# Fitting a nanobody to a DUF1425 protein

The target is a DUF1425 domain-containing protein from an unclassified member of the candidate division Zixibacteria, and the sequence used here may represent just one domain. The binding site spans neighbouring strands and the loops beside them, with a mix of hydrophobic and charged side chains.

Target sequence: MIFITFILNSACMFTATQVKRTPIELTHPVVYKELSLKPQVGVLKTEDDIVNGLLQAKVILKNMVNWTVNCEVKVKFRDKDGFDLEDPWGWFPLTLESSELKTFTRIAPSPEAVNYTVIIQKASIDR

The starting binder was a nanobody (VHH): EVQLVESGGGVVQPGGSLRLSCVASRIPISFQQMAWYRQTPGNQRDWLATISILGSTSYADSVKGRFTVSRDNAKNTVYLQMNSLRPEDTALYYCRDFPFDYWGQGTLVTVSS

Modelled complex:
């Protein structure tokens, strides 16, 4: 009984910690207010950095269609427990020409931010 | 188009229990922070409970220990389990999403003997 307890404690320490830190925990949700935007505006990539102790989100958006798309973009930062943090930023208006890529950058409002959601809605003129 | 619909309200005696549901349509809530509020006549809506996208919860002091918020993302539903109900819990109960700030129509809870 005691021997089995020692073996279990020794065997689990090294392998379990590596599995907890997969790239998936760096994945950021993308949410569309109007579902019709989903086939038109894609988020190709997000790049995270730490700037002066704050999480920076760099979001690379693409127009997935062959006509101009107008939208608005926001980044909603979250703490380690998944709660939304107070967002001092407004919606950022974005115009994407056919097949265009654009980069949108935001810095978290406080050091508690560890993740974020990219939020996309129709431009005010299209609402 | 997007709707939040509360249900499960009714009349109960003091000390009783109710479970409220908030069903979302045309928006998946798996990436939404969700919250419950209540409103009595002549007053603004009071925050009661929040549930994060990771399932962490936060409660107003007035309901802590008596109310429990939970989510079932597969059913696109948020719940408020209300136990040890008191007459002051009589109110119209609303759910709300973040980040889009949709609100439900409310479900009425009456606690009286």

Residues are numbered sequentially along each chain, without an antibody numbering scheme. All structures and binding outcomes here were computed, and none was measured in the lab.

In the starting model, the binder's CDR2 lay against the target's D81–F83 loop and nearby R78. CDR1 reached the target's P29 and D84, while CDR3 rested on its V31, Y32, K33 and I119. A script chose the mutations, and each candidate was built on and compared with the best design so far, called the reference.

## 1. S58Y + F100L

For S58Y + F100L, the predicted result was a loss of binding relative to the reference. In CDR2, tyrosine 58 touched the target's F83 just as serine had. In CDR3, F100 had covered the target's V31, Y32, K33 and I119. Leucine kept V31 and K33, adding a backbone hydrogen bond to K33, but gave up Y32 and I119. The broad ring may suit this patch better, though neither mutation was tested alone.

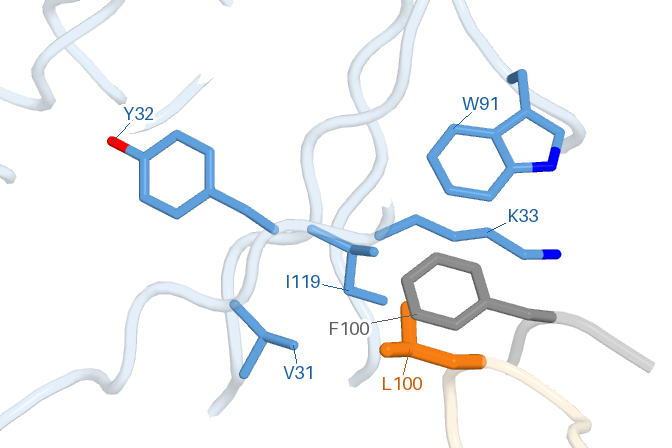
F100L beside the target's V31, Y32, K33, W91 and I119, with the old side chain gray, the new one orange and target residues blue. In every panel, a dashed line is a polar contact in that particular model; a bond that most other predictions lack is treated as absent in the text.

## 2. I53G

With I53G, predicted recognition of the target deteriorated sharply. The CDR2 isoleucine had leaned on the target's R78, whose long side chain offers a hydrocarbon surface below its charged tip. With glycine, the binder had no reliable placement. Removing that packing and loosening the loop could both have contributed.

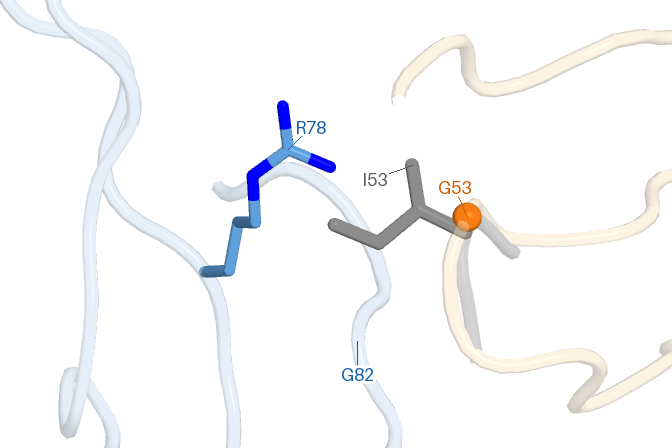
I53G laid onto the earlier design's pose, near the target's R78 and G82.

## 3. F31Q + T50S + S52M

Modelled binding after F31Q + T50S + S52M was far worse than the reference's. The binder's F31, in CDR1, had touched the target's P29. In CDR2, T50 had met the target's F83, and S52 had hydrogen-bonded to the D81 backbone while nestling against G82 and F83. No convincing pose emerged. Losing an aromatic ring, a methyl group or a bonding hydroxyl might each have mattered.

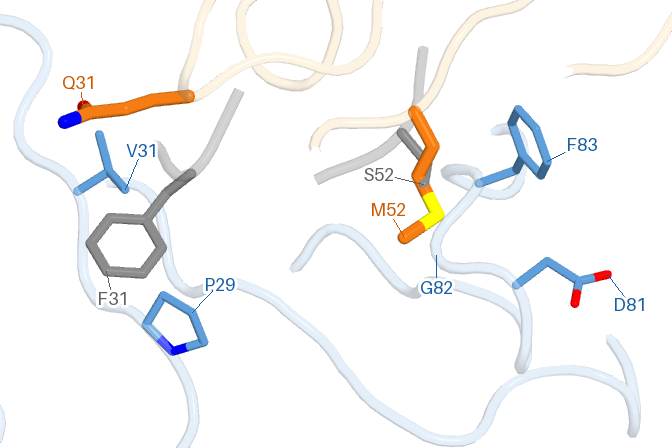
S52M and F31Q, with the target's P29, V31, D81, G82 and F83.

## 4. P99L

I'd call P99L a predicted winner for binding. In CDR3, proline had touched only the target's I119, whereas leucine reached V31 as well. Nearby, the binder's F98 gained a backbone hydrogen bond to the target's K76, and F100 picked up W91. In CDR2, I53 formed a backbone-to-backbone bond with the target's G82, although S56 stopped packing against D81.

Leucine plausibly filled the hydrophobic patch better while freeing the loop from proline's rigidity. This candidate became the reference.

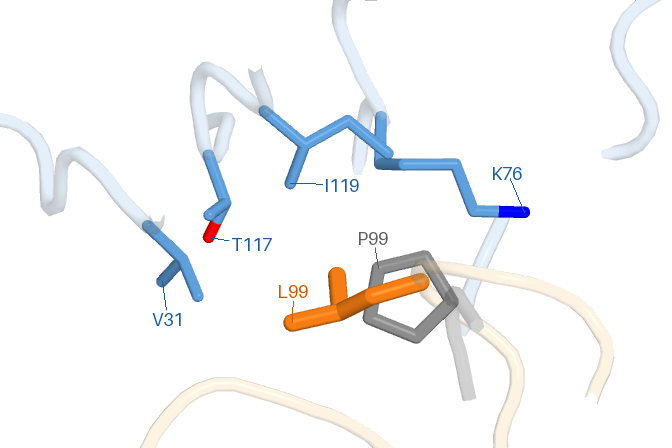
P99L among the target's V31, K76, T117 and I119.

## 5. T50S + L99W

The T50S + L99W change seemed to hurt predicted binding. Tryptophan reached the same target residues as leucine, V31 and I119, while serine 50 only grazed the target's F83. The binder's Q33 picked up F83, but its F31 lost the target's P29 and V31. The bulky indole may have displaced CDR1, or threonine's methyl may have been missed. The reference stayed.

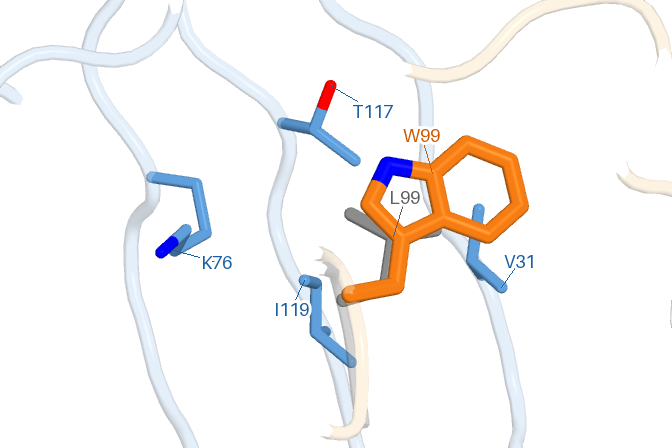
L99W with the target's V31, K76, T117 and I119.

## 6. Q33K + S52T + I53Q

Q33K + S52T + I53Q was classed as strongly affinity-reducing in the prediction. The binder's Q33 (CDR1), S52 and I53 had hydrogen-bonded to the target's backbone at D84, D81 and G82, respectively. Afterwards, the model could not place the binder with confidence. These bonds need precise geometry, so altering all three residues may have upset the fit to the loop.

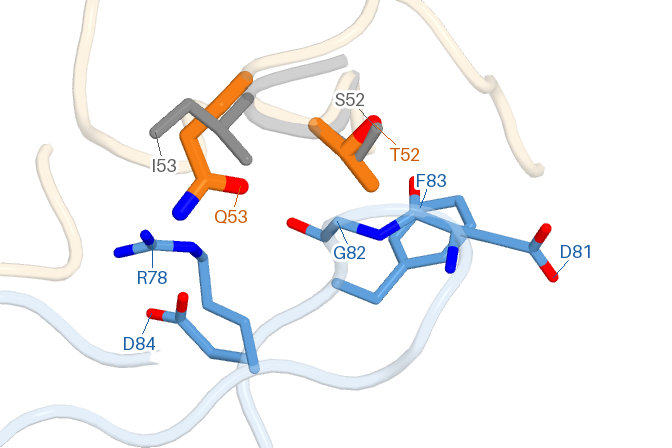
I53Q and S52T laid onto the earlier design's pose, beside the target's R78, D81, G82, F83 and D84.

## 7. I53V + S56R + S58K

For I53V + S56R + S58K, computed binding showed a gain over the reference. Valine kept the packing on the target's R78 and the backbone bond to G82. At position 56, arginine traded serine's bond to the target's D81 backbone for a salt bridge with its acidic side chain, and still touched F83. Lysine 58 also lay against F83, as serine had.

Elsewhere, the binder's F31 gained a backbone hydrogen bond to the target's R78, and L99 reached K76. The charge pairing is an appealing explanation, but it was never isolated. All three mutations were carried forward.

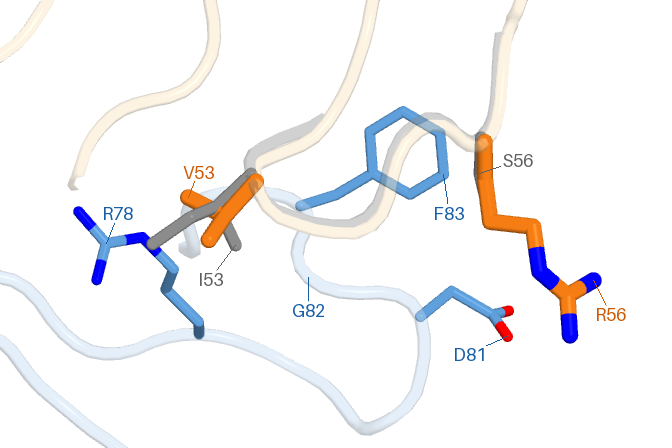
I53V and S56R beside the target's R78, D81, G82 and F83.

## 8. S52T

With S52T, predicted recognition weakened. Threonine preserved serine's hydrogen bond to the target's D81 backbone and its contacts with G82 and F83, and even added packing on D81. But neighbouring V53 lost its contact with the target's R78 and its bond to G82, and the binder's F31 lost its bond to R78. One extra methyl apparently pushed the surrounding contacts out of line, so serine stayed.

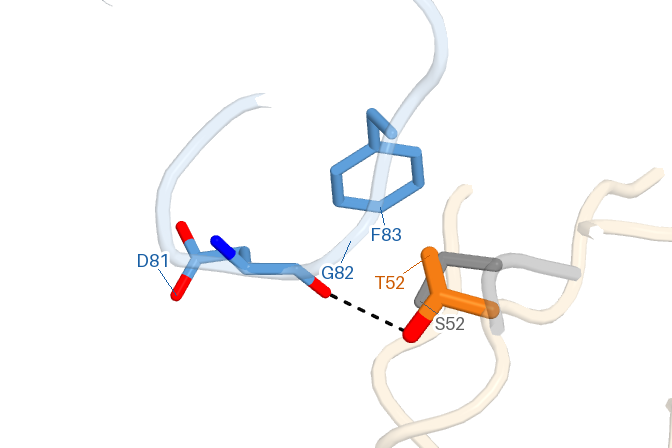
S52T against the target's D81, G82 and F83.

## 9. F31Y

Modelled binding after F31Y was about on par with the reference's. Either ring lay against the target's P29 and V31, and the backbone hydrogen bond to R78 persisted. The added hydroxyl found no partner, which suggests that the ring supplied the useful packing. The reference kept F31.

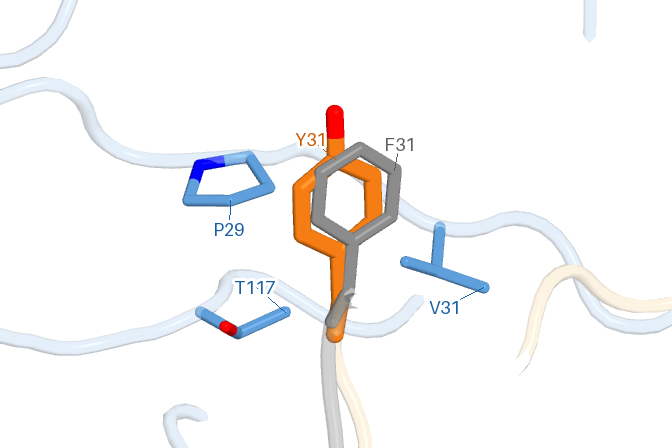
F31Y with the target's P29, V31 and T117.

## 10. Q32S + L54N

Going by the prediction, I'd call Q32S + L54N a winner. In CDR1, position 32 only brushed the target's R78 before and after. In CDR2, asparagine kept leucine's contacts with the target's D81 and G82 and added hydrogen bonds to the backbone of K80 and D81. The binder's L99 lost its contact with K76.

An amide can satisfy exposed backbone groups in a way leucine's side chain cannot, although Q32S may also have contributed. The pair entered the reference.

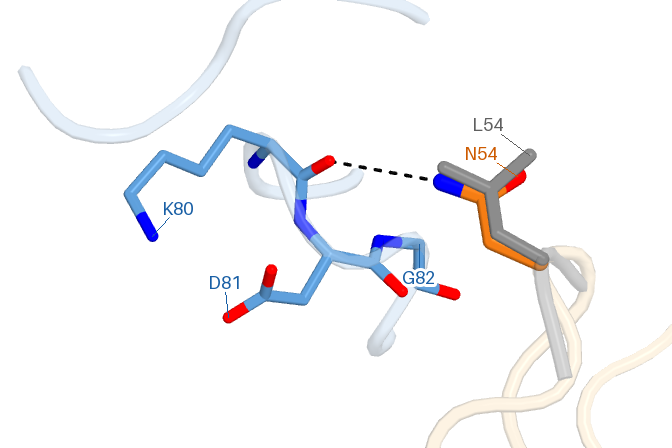
L54N beside the target's K80, D81 and G82.

## 11. Q33R + S52Y + N54G

The Q33R + S52Y + N54G change seemed to hurt predicted binding badly. The original binder residues had hydrogen-bonded to the target's backbone at D84, D81 and K80, and no dependable pose survived their replacement. Tyrosine probably crowded the space that serine occupied, while glycine removed the bonding amide, but their separate effects are unknown.

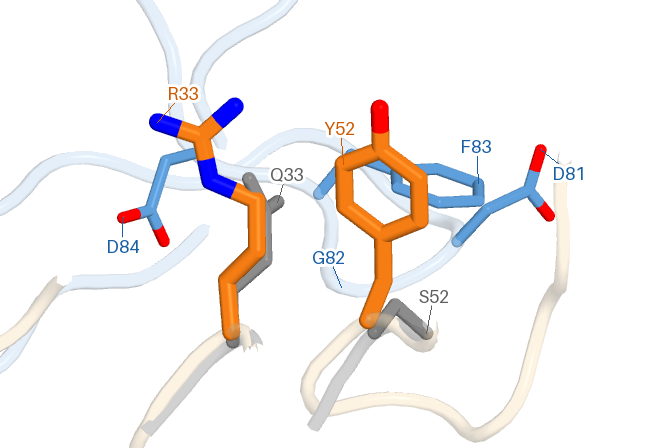
S52Y and Q33R laid onto the earlier design's pose, near the target's D81, G82, F83 and D84.

## 12. V53A + L99I

V53A + L99I fell into the affinity-reducing class by computation. Alanine retained the backbone bond to the target's G82 but lost valine's packing on R78 and G82. Isoleucine 99 exchanged the target's V31 for I119 and a backbone hydrogen bond to K74. The binder's F31 also lost V31 and its bond to R78. Alanine was perhaps too short, though the altered branching at 99 could share the blame.

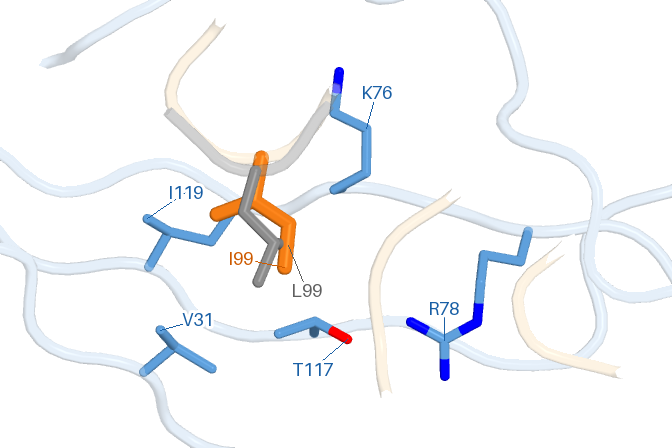
L99I with the target's V31, K76, R78, T117 and I119.

## 13. S32Y

For S32Y, the predicted result was a large loss relative to the reference. Serine had hardly reached the target's R78, and tyrosine made no consistent target contact. Meanwhile, the binder's F31 lost its backbone bond to R78, and F100 lost the target's Y32. These changes do not fully explain so large a drop, but a bulky ring may have disturbed the binder's own loops.

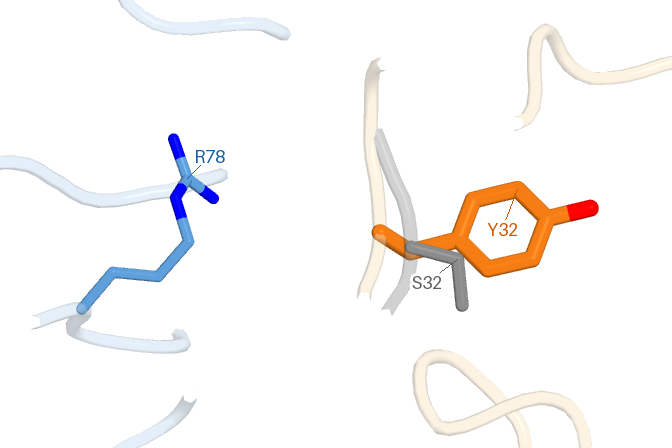
S32Y near the target's R78.

## 14. N54Y + L99F + F100W

With N54Y + L99F + F100W, predicted recognition deteriorated. Tyrosine 54 still touched the target's D81 and G82 but lacked asparagine's hydrogen bonds. Phenylalanine 99 spread from the target's V31 onto T117 and I119. Tryptophan 100 kept V31 and K33, with a new backbone bond to K33, but lost Y32, W91 and I119.

The binder shifted, its D101 forming a salt bridge with the target's K74, while its F31 left P29 and its Y102 left K33. The larger rings seemed to rearrange the interface without improving the fit.

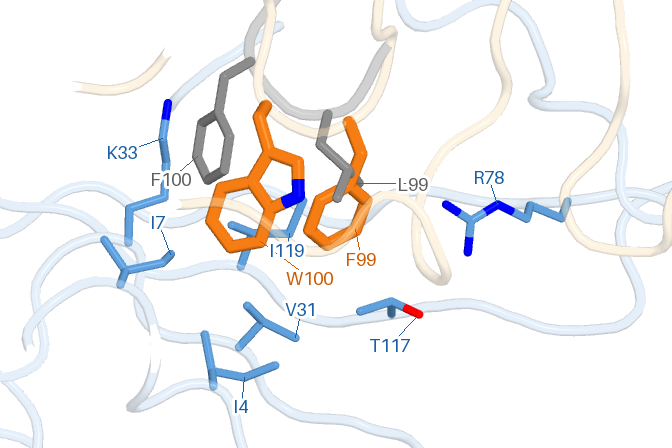
F100W and L99F, with the old binder laid onto the new pose, near the target's V31, K33, R78, T117 and I119.

## 15. F98L + Y102S

Modelled binding after F98L + Y102S roughly matched the reference's. In CDR3, position 98 kept its backbone hydrogen bond to the target's K76. Serine 102 gave up tyrosine's contact with the target's K33, while the binder's L99 regained K76. Neither aromatic side chain appeared essential, but the reference was unchanged.

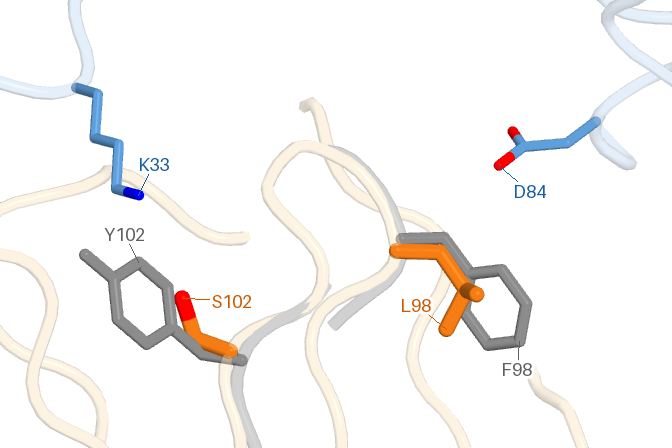
F98L and Y102S with the target's K33 and D84.

## 16. F31A + S32R + N54D

I'd call F31A + S32R + N54D a heavy loser in predicted binding. None of the new residues held a stable target contact, so the binder lost F31's packing and N54's hydrogen bonds. In the shifted pose, its S52 and V53 also lost contacts with the target's loop and R78.

New hydrogen bonds, from the binder's Y37 to the target's E86 and from R56 to the D81 backbone, did not compensate, and the binder's R96 approached the like-charged K76. Aspartate 54 may also have been repelled by the target's D81.

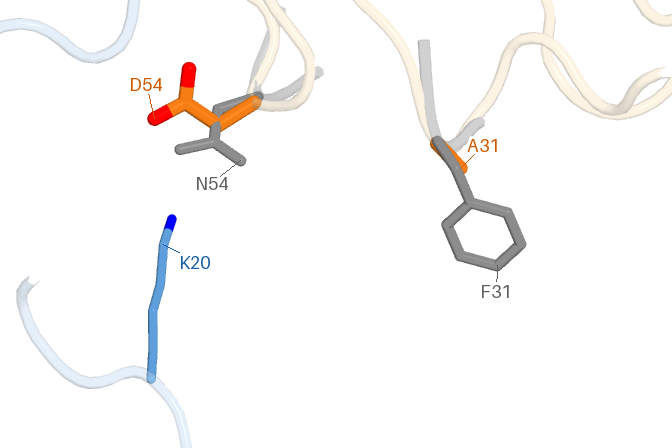
N54D and F31A, with the old binder laid onto the new pose and the target's K20 shown.

## 17. F31G + S52T + F98K

The F31G + S52T + F98K change seemed to hurt greatly in the model. Glycine 31 lost its hold on the target, threonine 52 lacked the bond to the target's D81, and V53 came away from R78 and G82. Lysine 98 kept the backbone bond to the target's K76, but the binder's R96 again neared that positive charge.

New bonds from the binder's Q33 to the target's G82 and from F100 to K33 were not enough. Threonine had already been unfavorable alone, and removing the F31 ring probably added to the damage.

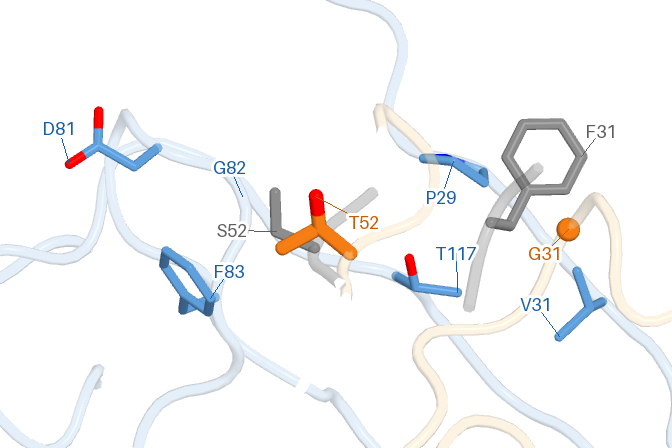
S52T and F31G with the target's P29, V31, D81, G82, F83 and T117.

## 18. S52Y + N54V

The prediction classed S52Y + N54V as strongly affinity-reducing. The binder's S52 and N54 had bonded to the target's K80–D81 backbone, and without them no trustworthy pose was found. Valine cannot make asparagine's side-chain bonds, but leucine had been tolerated there, so crowding by tyrosine is the likelier cause.

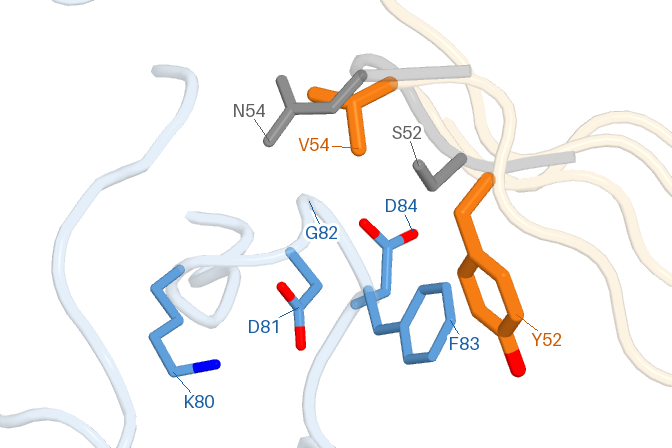
S52Y and N54V with the target's K80, D81, G82, F83 and D84.

## The best design and what the target wants

The best design was candidate 10, carrying Q32S + I53V + L54N + S56R + S58K + P99L. Its predicted binding was far better than the starting nanobody's, and its interface was modelled with confidence.

Final sequence: EVQLVESGGGVVQPGGSLRLSCVASRIPISFSQMAWYRQTPGNQRDWLATISVNGRTKYADSVKGRFTVSRDNAKNTVYLQMNSLRPEDTALYYCRDFLFDYWGQGTLVTVSS

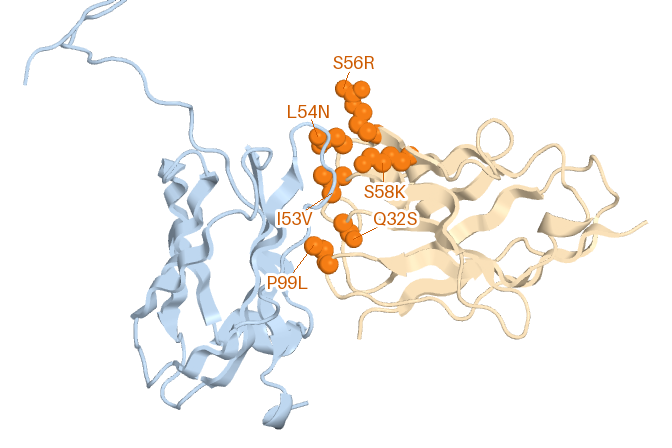
The whole final complex, with the target pale blue, the binder pale orange and side chains that differ from the start as orange spheres.

Along the target's K80–D84 loop, the predictions favored a close fit with hydrogen bonds to the backbone. That meant serine at binder position 52, where even threonine did worse, and valine or isoleucine at 53 to lean on the target's R78. The best design also had Q33 and N54 bonding to the loop, R56 pairing with the target's D81, and T50 and K58 against F83, although these were only changed in combinations.

On the hydrophobic patch around the target's V31 and I119, the predictions favored leucine at binder position 99, flanked by phenylalanine at 100 and either phenylalanine or tyrosine at 31. Positions 98 and 102 appeared more forgiving.

The predictions argued against enlarging binder residue 52, trimming 53 to alanine or glycine, removing the ring at 31, or placing tyrosine at 32. Larger rings in CDR3 brought no predicted benefit in the combinations tried.